Q: The target is a C-type lectin domain-containing protein from Mytilus.

Target sequence: MTLAVLFGIFFLLSDVSSECQLGWQHYEKTCYWFSTTTLSWHSAASSCRSHGAELASVLTAAENAYLRYFAAAFGHSYWIGGDDEVVEGSWTWAGTDAPIDYNDWGPGEPGGARNENCLAIYHPINYHWVDADCKYPSFRYICEKPYPESGPGHGIGK

Starting minibinder: ETVEDEIKKLFAKKDKGMTKKEIEKFAKENKAMLLDGDDDIFLLGFKLRSKKDGRLYAVPAFLKKKGDKYTAVVVDAMVIQ

Here is the predicted structure of the unmutated complex.
């Protein structure tokens, strides 16, 4: 068995897609899609899932800056995947049910209203986070899914 | 020449990096959006009309901190008009 044979086979397996699908933006290990239409939070979550994705979770300040920048560049408010519908005041990411640790709540947010249980990047407060009524129908939304990793061949020497 | 390439040229003389104050001045001079948090600056965002297709692009440049200085990495732009 020669290294050339293994490398050739490994190279063929590495022809698996290593790009986000058309219309999705690559950042780090994630593909993001910024919608052009508006939906309620639950309808937005369903739309993301119909594409094999989830509403975006935001785990770091750098990731937040990326999403905020494009939200500002488009000039719209966007649903992301946070909610506290199960336990008021206990915010989790919809895709993983993980507690929200990093946050970018705007001043006085979350406001604590019982009917404002869903998380948005909100244009009027410089694209910081707000809690909003999950039934509000007029935000855009951001979907995310994992960046497709190269096949085993891309990691030669791993 | 891509919009990313044009923005990279703005950083060509900044190979050694910039301090936070220099970034704030640079952002103002270039009309870039500055996104920061706590003690760090994370991103400069530029709007640039492409000479190739006439469309408006949003071009992000991430800032990587080394000591008290930051260097920029321009990443993929997105059409916004």
């Amino acid at each position: 068995m020669t290294l050339a044979v293994l490398f050739g086979i490994f190279f063929l397996l590495s022809d698996v897609s290593s790009e986000c699908q058309l219309g999705w933006q690559h950042y780090e290990k994630t593909c993001y899609w910024f919608s052009t239409t508006t939906l309620s939070w639950h309808s937005a979550a369903s739309s993301c899932r119909s594409h094999g994705a989830e509403l975006a979770s935001v785990l770091t300040a750098a990731e937040n800056a990326y999403l905020r920048y494009f939200a500002a560049a488009f000039g719209h408010s966007y649903w992301i995947g946070g909610d506290d519908e199960v336990v008021e005041g206990s915010w989790t990411w919809a895709g993983t049910d993980a507690p929200i640790d990093y946050n970018d709540w705007g001043p006085g947010e979350p406001g604590g209203a019982r009917n404002e249980n869903c998380l948005a990047i909100y244009h009027p407060i410089n694209y910081h986070w707000v809690d909003a009524d999950c039934k509000y129908p007029s935000f855009r939304y951001i979907c995310e899914k994992p960046y497709p990793e190269s096949g085993p061949g891309h990691g030669i020497g791993k | 020449e891509t919009v990313e390439d044009e923005i990279k040229k703005l950083f060509a003389k900044k190979d050694k990096g910039m301090t936070k104050k220099e970034i704030e001045k640079f952002a103002k001079e270039n009309k870039a959006m500055l996104l920061d948090g706590d003690d760090d600056i994370f991103l400069l965002g530029f709007k640039l009309r492409s000479k190739k297709d006439g469309r408006l692009y949003a071009v992000p440049a991430f800032l990587k901190k080394k000591g008290d200085k930051y260097t920029a990495v321009v990443v993929d732009a997105m059409v916004i008009q």

A: All structures and outcomes here are computed predictions, not verified by measurement.

Q: Binder A77, in a loop, only grazes target Q25. What does A77P do?

A: The variant ranks far lower. Proline also just grazes Q25, so the contacts don't explain the drop.

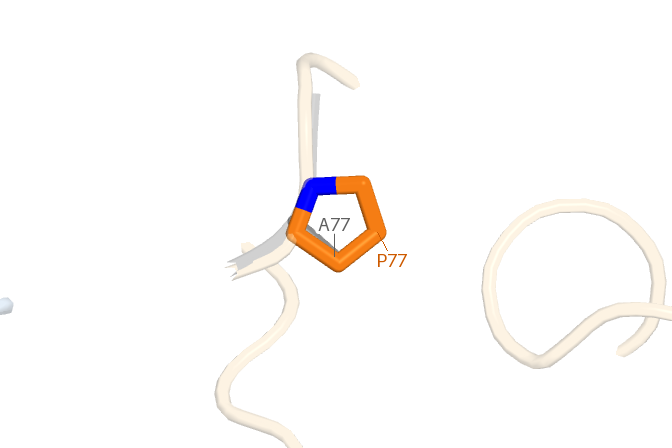
Binder A77P with no target residue near enough to draw; close-ups show old side chains gray, new ones orange and target residues blue. Dashes in these pictures mark polar contacts in a single prediction; the text goes by what most predictions agree on, which may be fewer bonds.

Q: And G45D, where the binder's second strand brushes target Y69?

A: Predicted binding is much weaker, and the binder has no reliable placement. There may be little room for a side chain here.

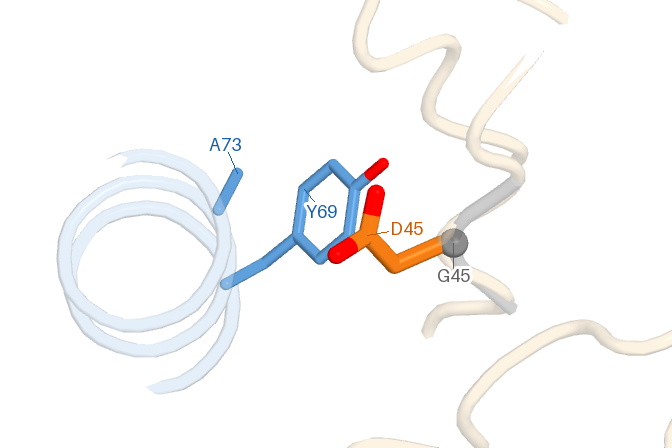
G45D laid onto the earlier pose, with target Y69 and A73.

Q: Binder F62 rests against target Y27 and Y66. What about F62Y?

A: It is expected to hurt badly. Tyrosine keeps Y27 but loses Y66, and binder L43 trades target A65 for Y66. The added hydroxyl may fit poorly among these rings.

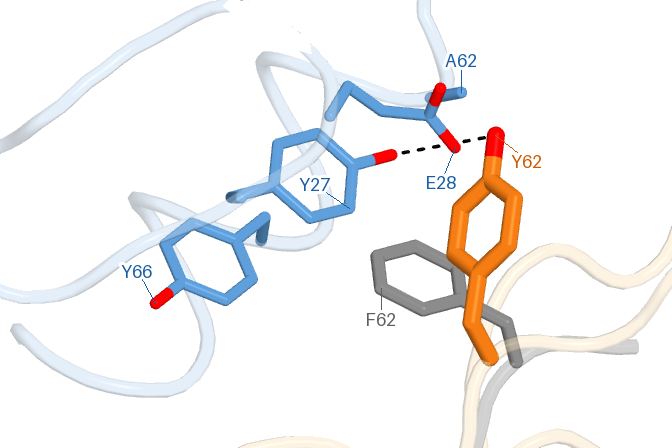
F62Y with target Y27, E28, A62 and Y66.

Q: Binder M33 meets target Y69 and A72, while binder A58 meets Y69 and F70. How does M33Y/A58R fare?

A: It ranks far lower, with no dependable pose. A long, charged arginine may not fit against the aromatic rings, though either mutation could be responsible.

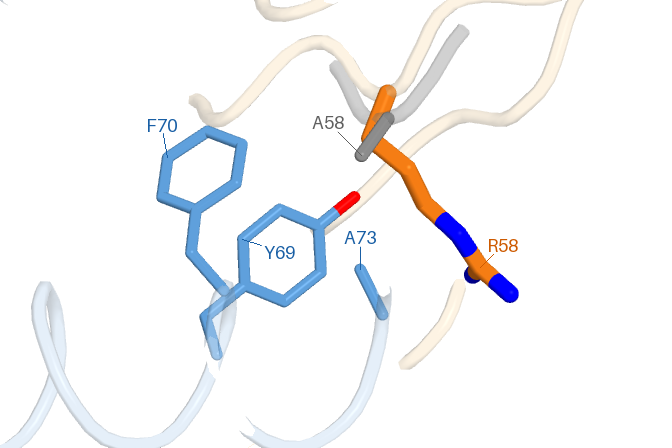
A58R with target Y69, F70 and A73.

Q: M33N/F46D/I80Y changes that methionine, binder F46, whose backbone hydrogen-bonds to target Y69, and binder I80, which lies against target A73 and F74. What follows?

A: The modelled interaction gets much weaker, and the pose is uncertain. Adding polarity along a largely nonpolar surface is a plausible cause.

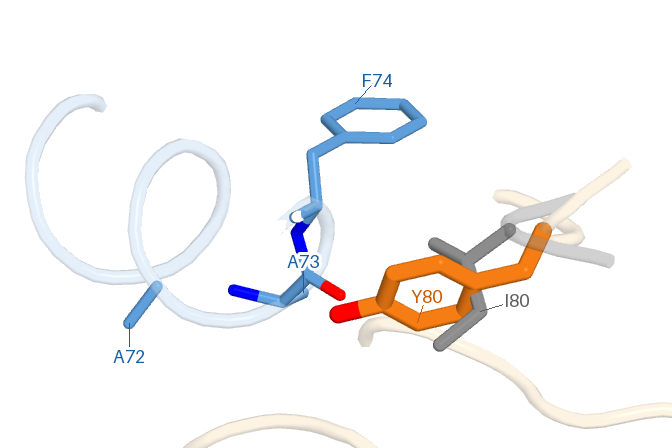
I80Y laid onto the earlier pose, with target A72, A73 and F74.

Q: Binder L35, on the first strand, lies across target A65, R68 and Y69. What does L35M do?

A: It ranks higher and becomes the best design so far. Methionine touches the same residues, perhaps with its flexible chain following the helix surface better.

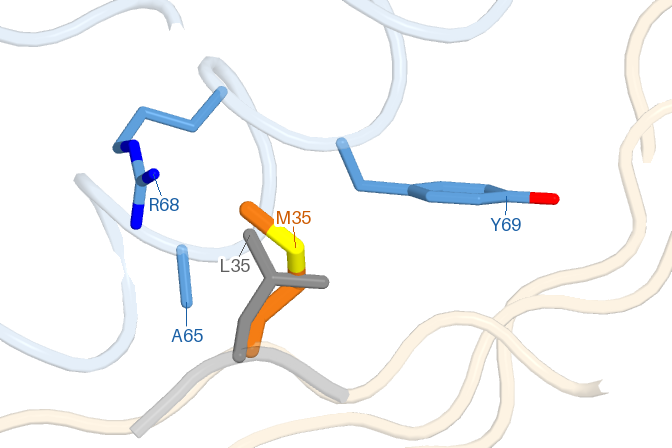
L35M with target A65, R68 and Y69.

Q: Binder K47 skims target A73, and loop residue M78 nestles among target Q25, F34, F70 and F74. What about K47P/M78L?

A: Predicted binding is far weaker. P47 only brushes Y69, and L78 loses F34. Leucine may lack the reach, or proline may distort the strand.

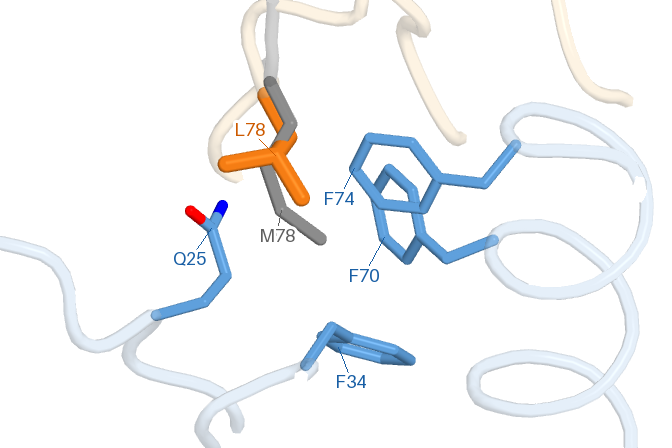
M78L with target Q25, F34, F70 and F74.

Q: Binder G45 is at the edge of target Y69, and binder V59 makes a backbone hydrogen bond to that tyrosine. And G45F/V59A?

A: The pair is expected to hurt greatly, and no convincing pose emerges. Crowding at 45 would fit, although V59A may contribute.

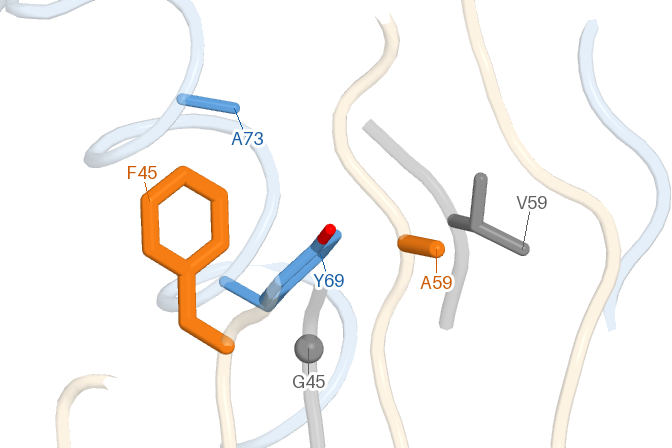
G45F/V59A with target Y69 and A73.

Q: Binder G37 and V75 have no lasting target contact, and A77 grazes target Q25. How does G37A/V75L/A77P do?

A: The modelled interaction gets stronger, and all three mutations carry forward. A37 meets target A61, L75 reaches Y27 and Y66, and P77 gains a backbone hydrogen bond to Q25.

Binder D38, K47 and F62 also settle against target A61, A73 and A62 respectively, while binder F42 lets go. Added nonpolar packing may explain the gain. Since A77P alone ranks far lower, its effect may depend on its companions.

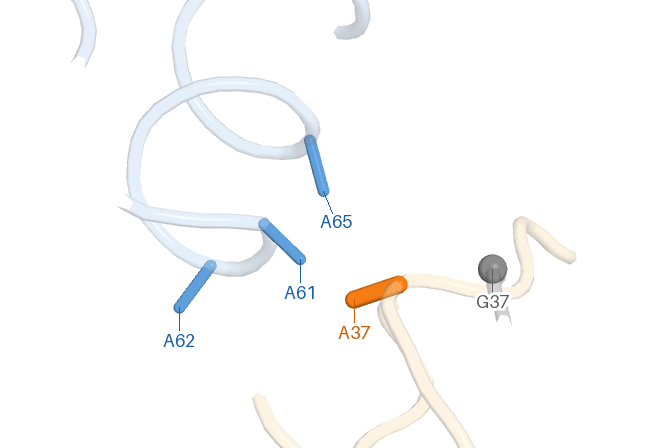
G37A with target A61, A62 and A65.

Q: Binder M35 covers target A65, R68 and Y69, while I41 hardly reaches target A62. What does M35I/I41L do?

A: Predicted binding is stronger, making this the best design so far. I35 keeps the same partners and L41 sits against A62, though binder V59 loses its hydrogen bond and F62 leaves target Y66. Better nonpolar fit is plausible, but neither mutation can be credited alone.

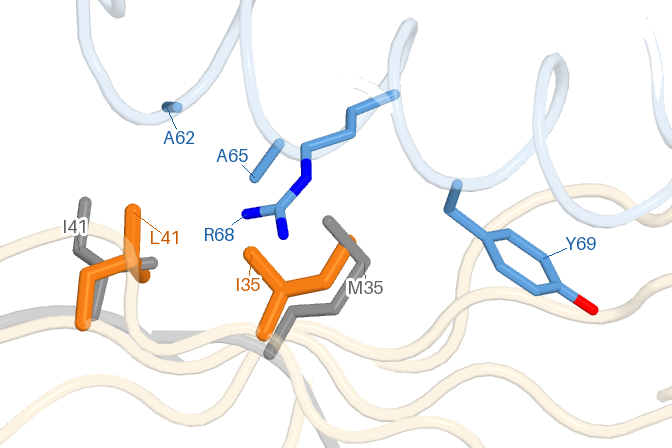
M35I/I41L with target A62, A65, R68 and Y69.

Q: Binder L43 leans on target A65 and Y69. What about L43A?

A: It ranks lower. Alanine only skims A65, and binder M33 also loses Y69. Binder V59 and F62 recover their lost contacts, but apparently cannot make up for leucine's missing bulk.

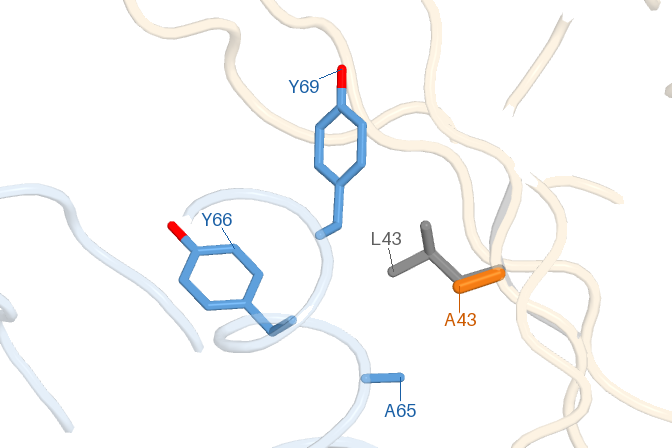
L43A with target A65, Y66 and Y69.

Q: Binder P60 sits against target Y69 and F70, and D76 has a backbone hydrogen bond to target Q25. And P60L/D76Q?

A: The modelled interaction gets far weaker. L60 adds Y66, but Q76 loses Q25 and the pose shifts, separating binder I35, D38 and L43 from target R68, A61 and Y69 respectively. Leucine may push the surfaces out of register, or the loop may need aspartate.

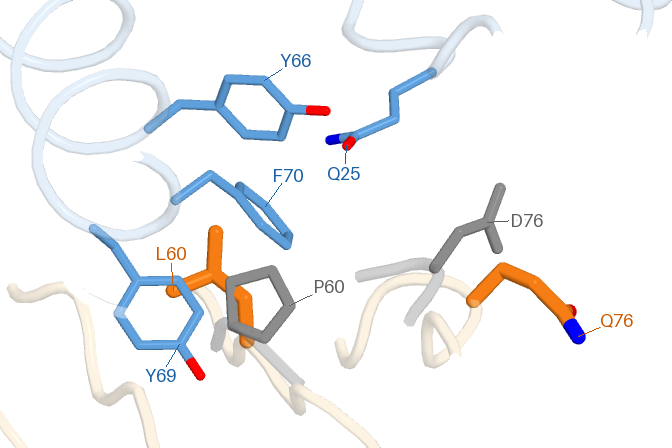
P60L/D76Q with target Q25, Y66, Y69 and F70.

Q: What happens with G45M/F46W, where the binder's glycine brushes target Y69 and the phenylalanine's backbone bonds to it?

A: Predicted binding is much weaker, with no trustworthy placement. Every replacement tried at 45 shares this result, suggesting tight space, though tryptophan could also interfere.

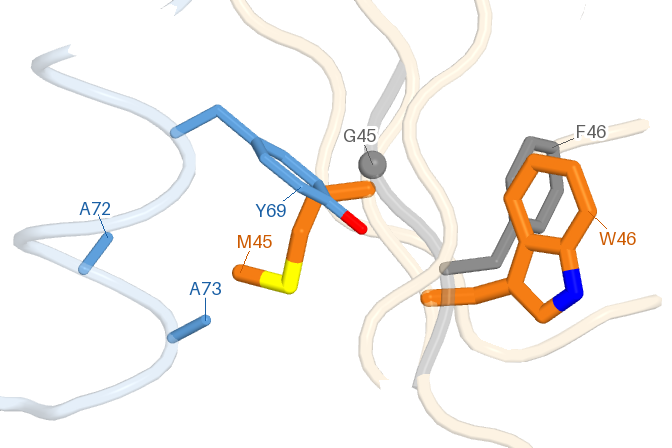
G45M/F46W with target Y69, A72 and A73.

Q: Binder L43 touches target A65 and Y69, and K47 now rests on target A73. How does L43I/K47R fare?

A: It is expected to hurt considerably. R47 hydrogen-bonds to A73's backbone, but I43 loses Y69. Binder V59 regains its bond, F62 trades target A62 for Y66, and A37 leaves target A61. As with alanine, losing leucine's reach to Y69 may matter, though arginine could share the blame.

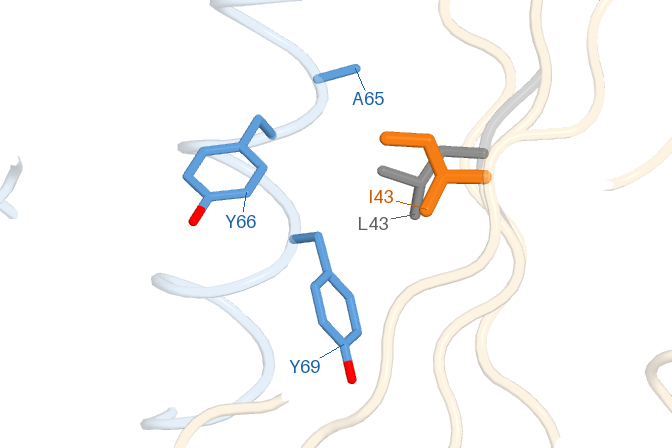
L43I with target A65, Y66 and Y69.

Q: I35Y/P60V/D76T changes the binder's contacts with target A65, R68 and Y69 at 35, Y69 and F70 at 60, and Q25 at 76. What results?

A: The variant ranks far lower. Y35 and V60 keep those partners, but T76 loses Q25. Binder A37 slides from target A61 to A62, D38 and L41 lose their contacts, and L43 adds Y66. Tyrosine's bulk or the loss of P60 or D76 could be the cause.

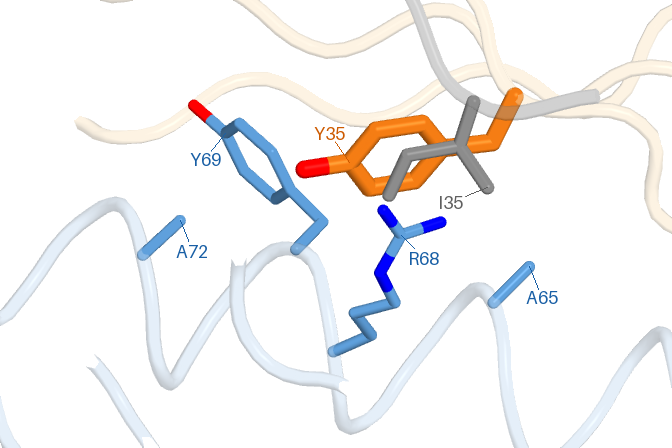
I35Y with target A65, R68, Y69 and A72.

Q: Neither binder A12, in a helix, nor F42 now steadily touches the target. What about A12S/F42L?

A: Predicted binding is about the same, so the mutations are not kept. Both positions stay off the interface, which probably explains the tolerance. Binder V59 regains its bond and F62 adds target A65, while A37 loses target A61.

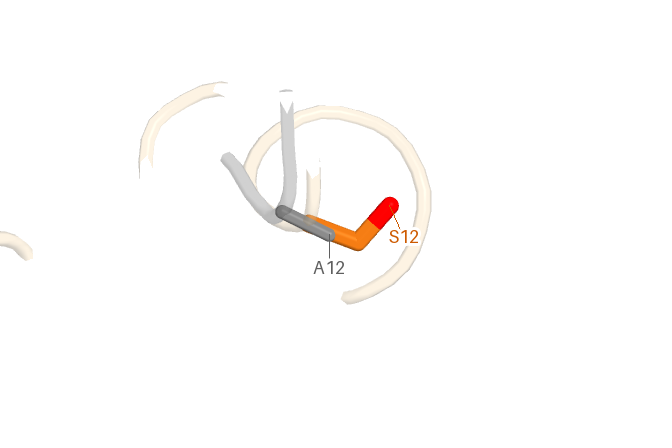
A12S, with no target residue near enough to draw.

Q: Which design is best overall?

A: The one carrying L35I/G37A/I41L/V75L/A77P. It ranks far higher than the start, and its interface is predicted with confidence.

Final sequence: ETVEDEIKKLFAKKDKGMTKKEIEKFAKENKAMLIDADDDLFLLGFKLRSKKDGRLYAVPAFLKKKGDKYTAVVLDPMVIQ

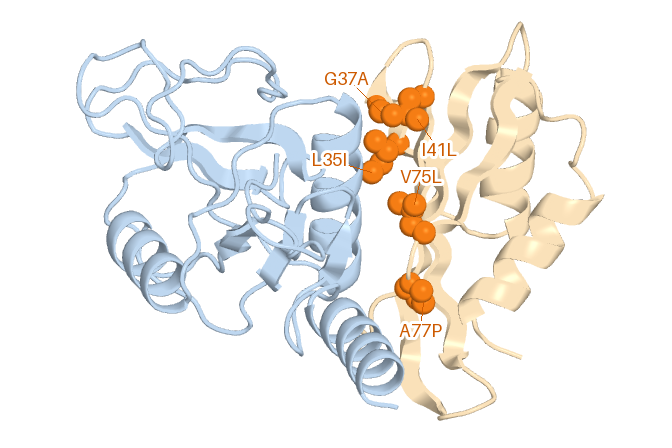
The final complex, with the target pale blue, the binder pale orange and side chains that differ from the start as orange spheres.

Q: What does this target want from a binder?

A: The predictions favor a largely nonpolar sheet laid against the target's helical surface from A61 to F74, centered on Y69. Binder M33, I35 and L43 surround that tyrosine with aliphatic side chains, compact A58 and P60 meet both Y69 and F70, and F46's backbone supplies a hydrogen bond.

At one end, binder A37 and L41 cover target A61 and A62, while F62 and L75 offer nonpolar contact to target Y27. In the binder's loop, M78 reaches target F34, F70 and F74, I80 covers A73 and F74, and the backbones of D76 and P77 bond to Q25.

The predictions argue against replacing binder G45, shrinking L43 or adding a hydroxyl to F62. Large or polar replacements around target Y69 and changes to binder P60 and D76 also look unfavorable, though that evidence comes mostly from combined mutations.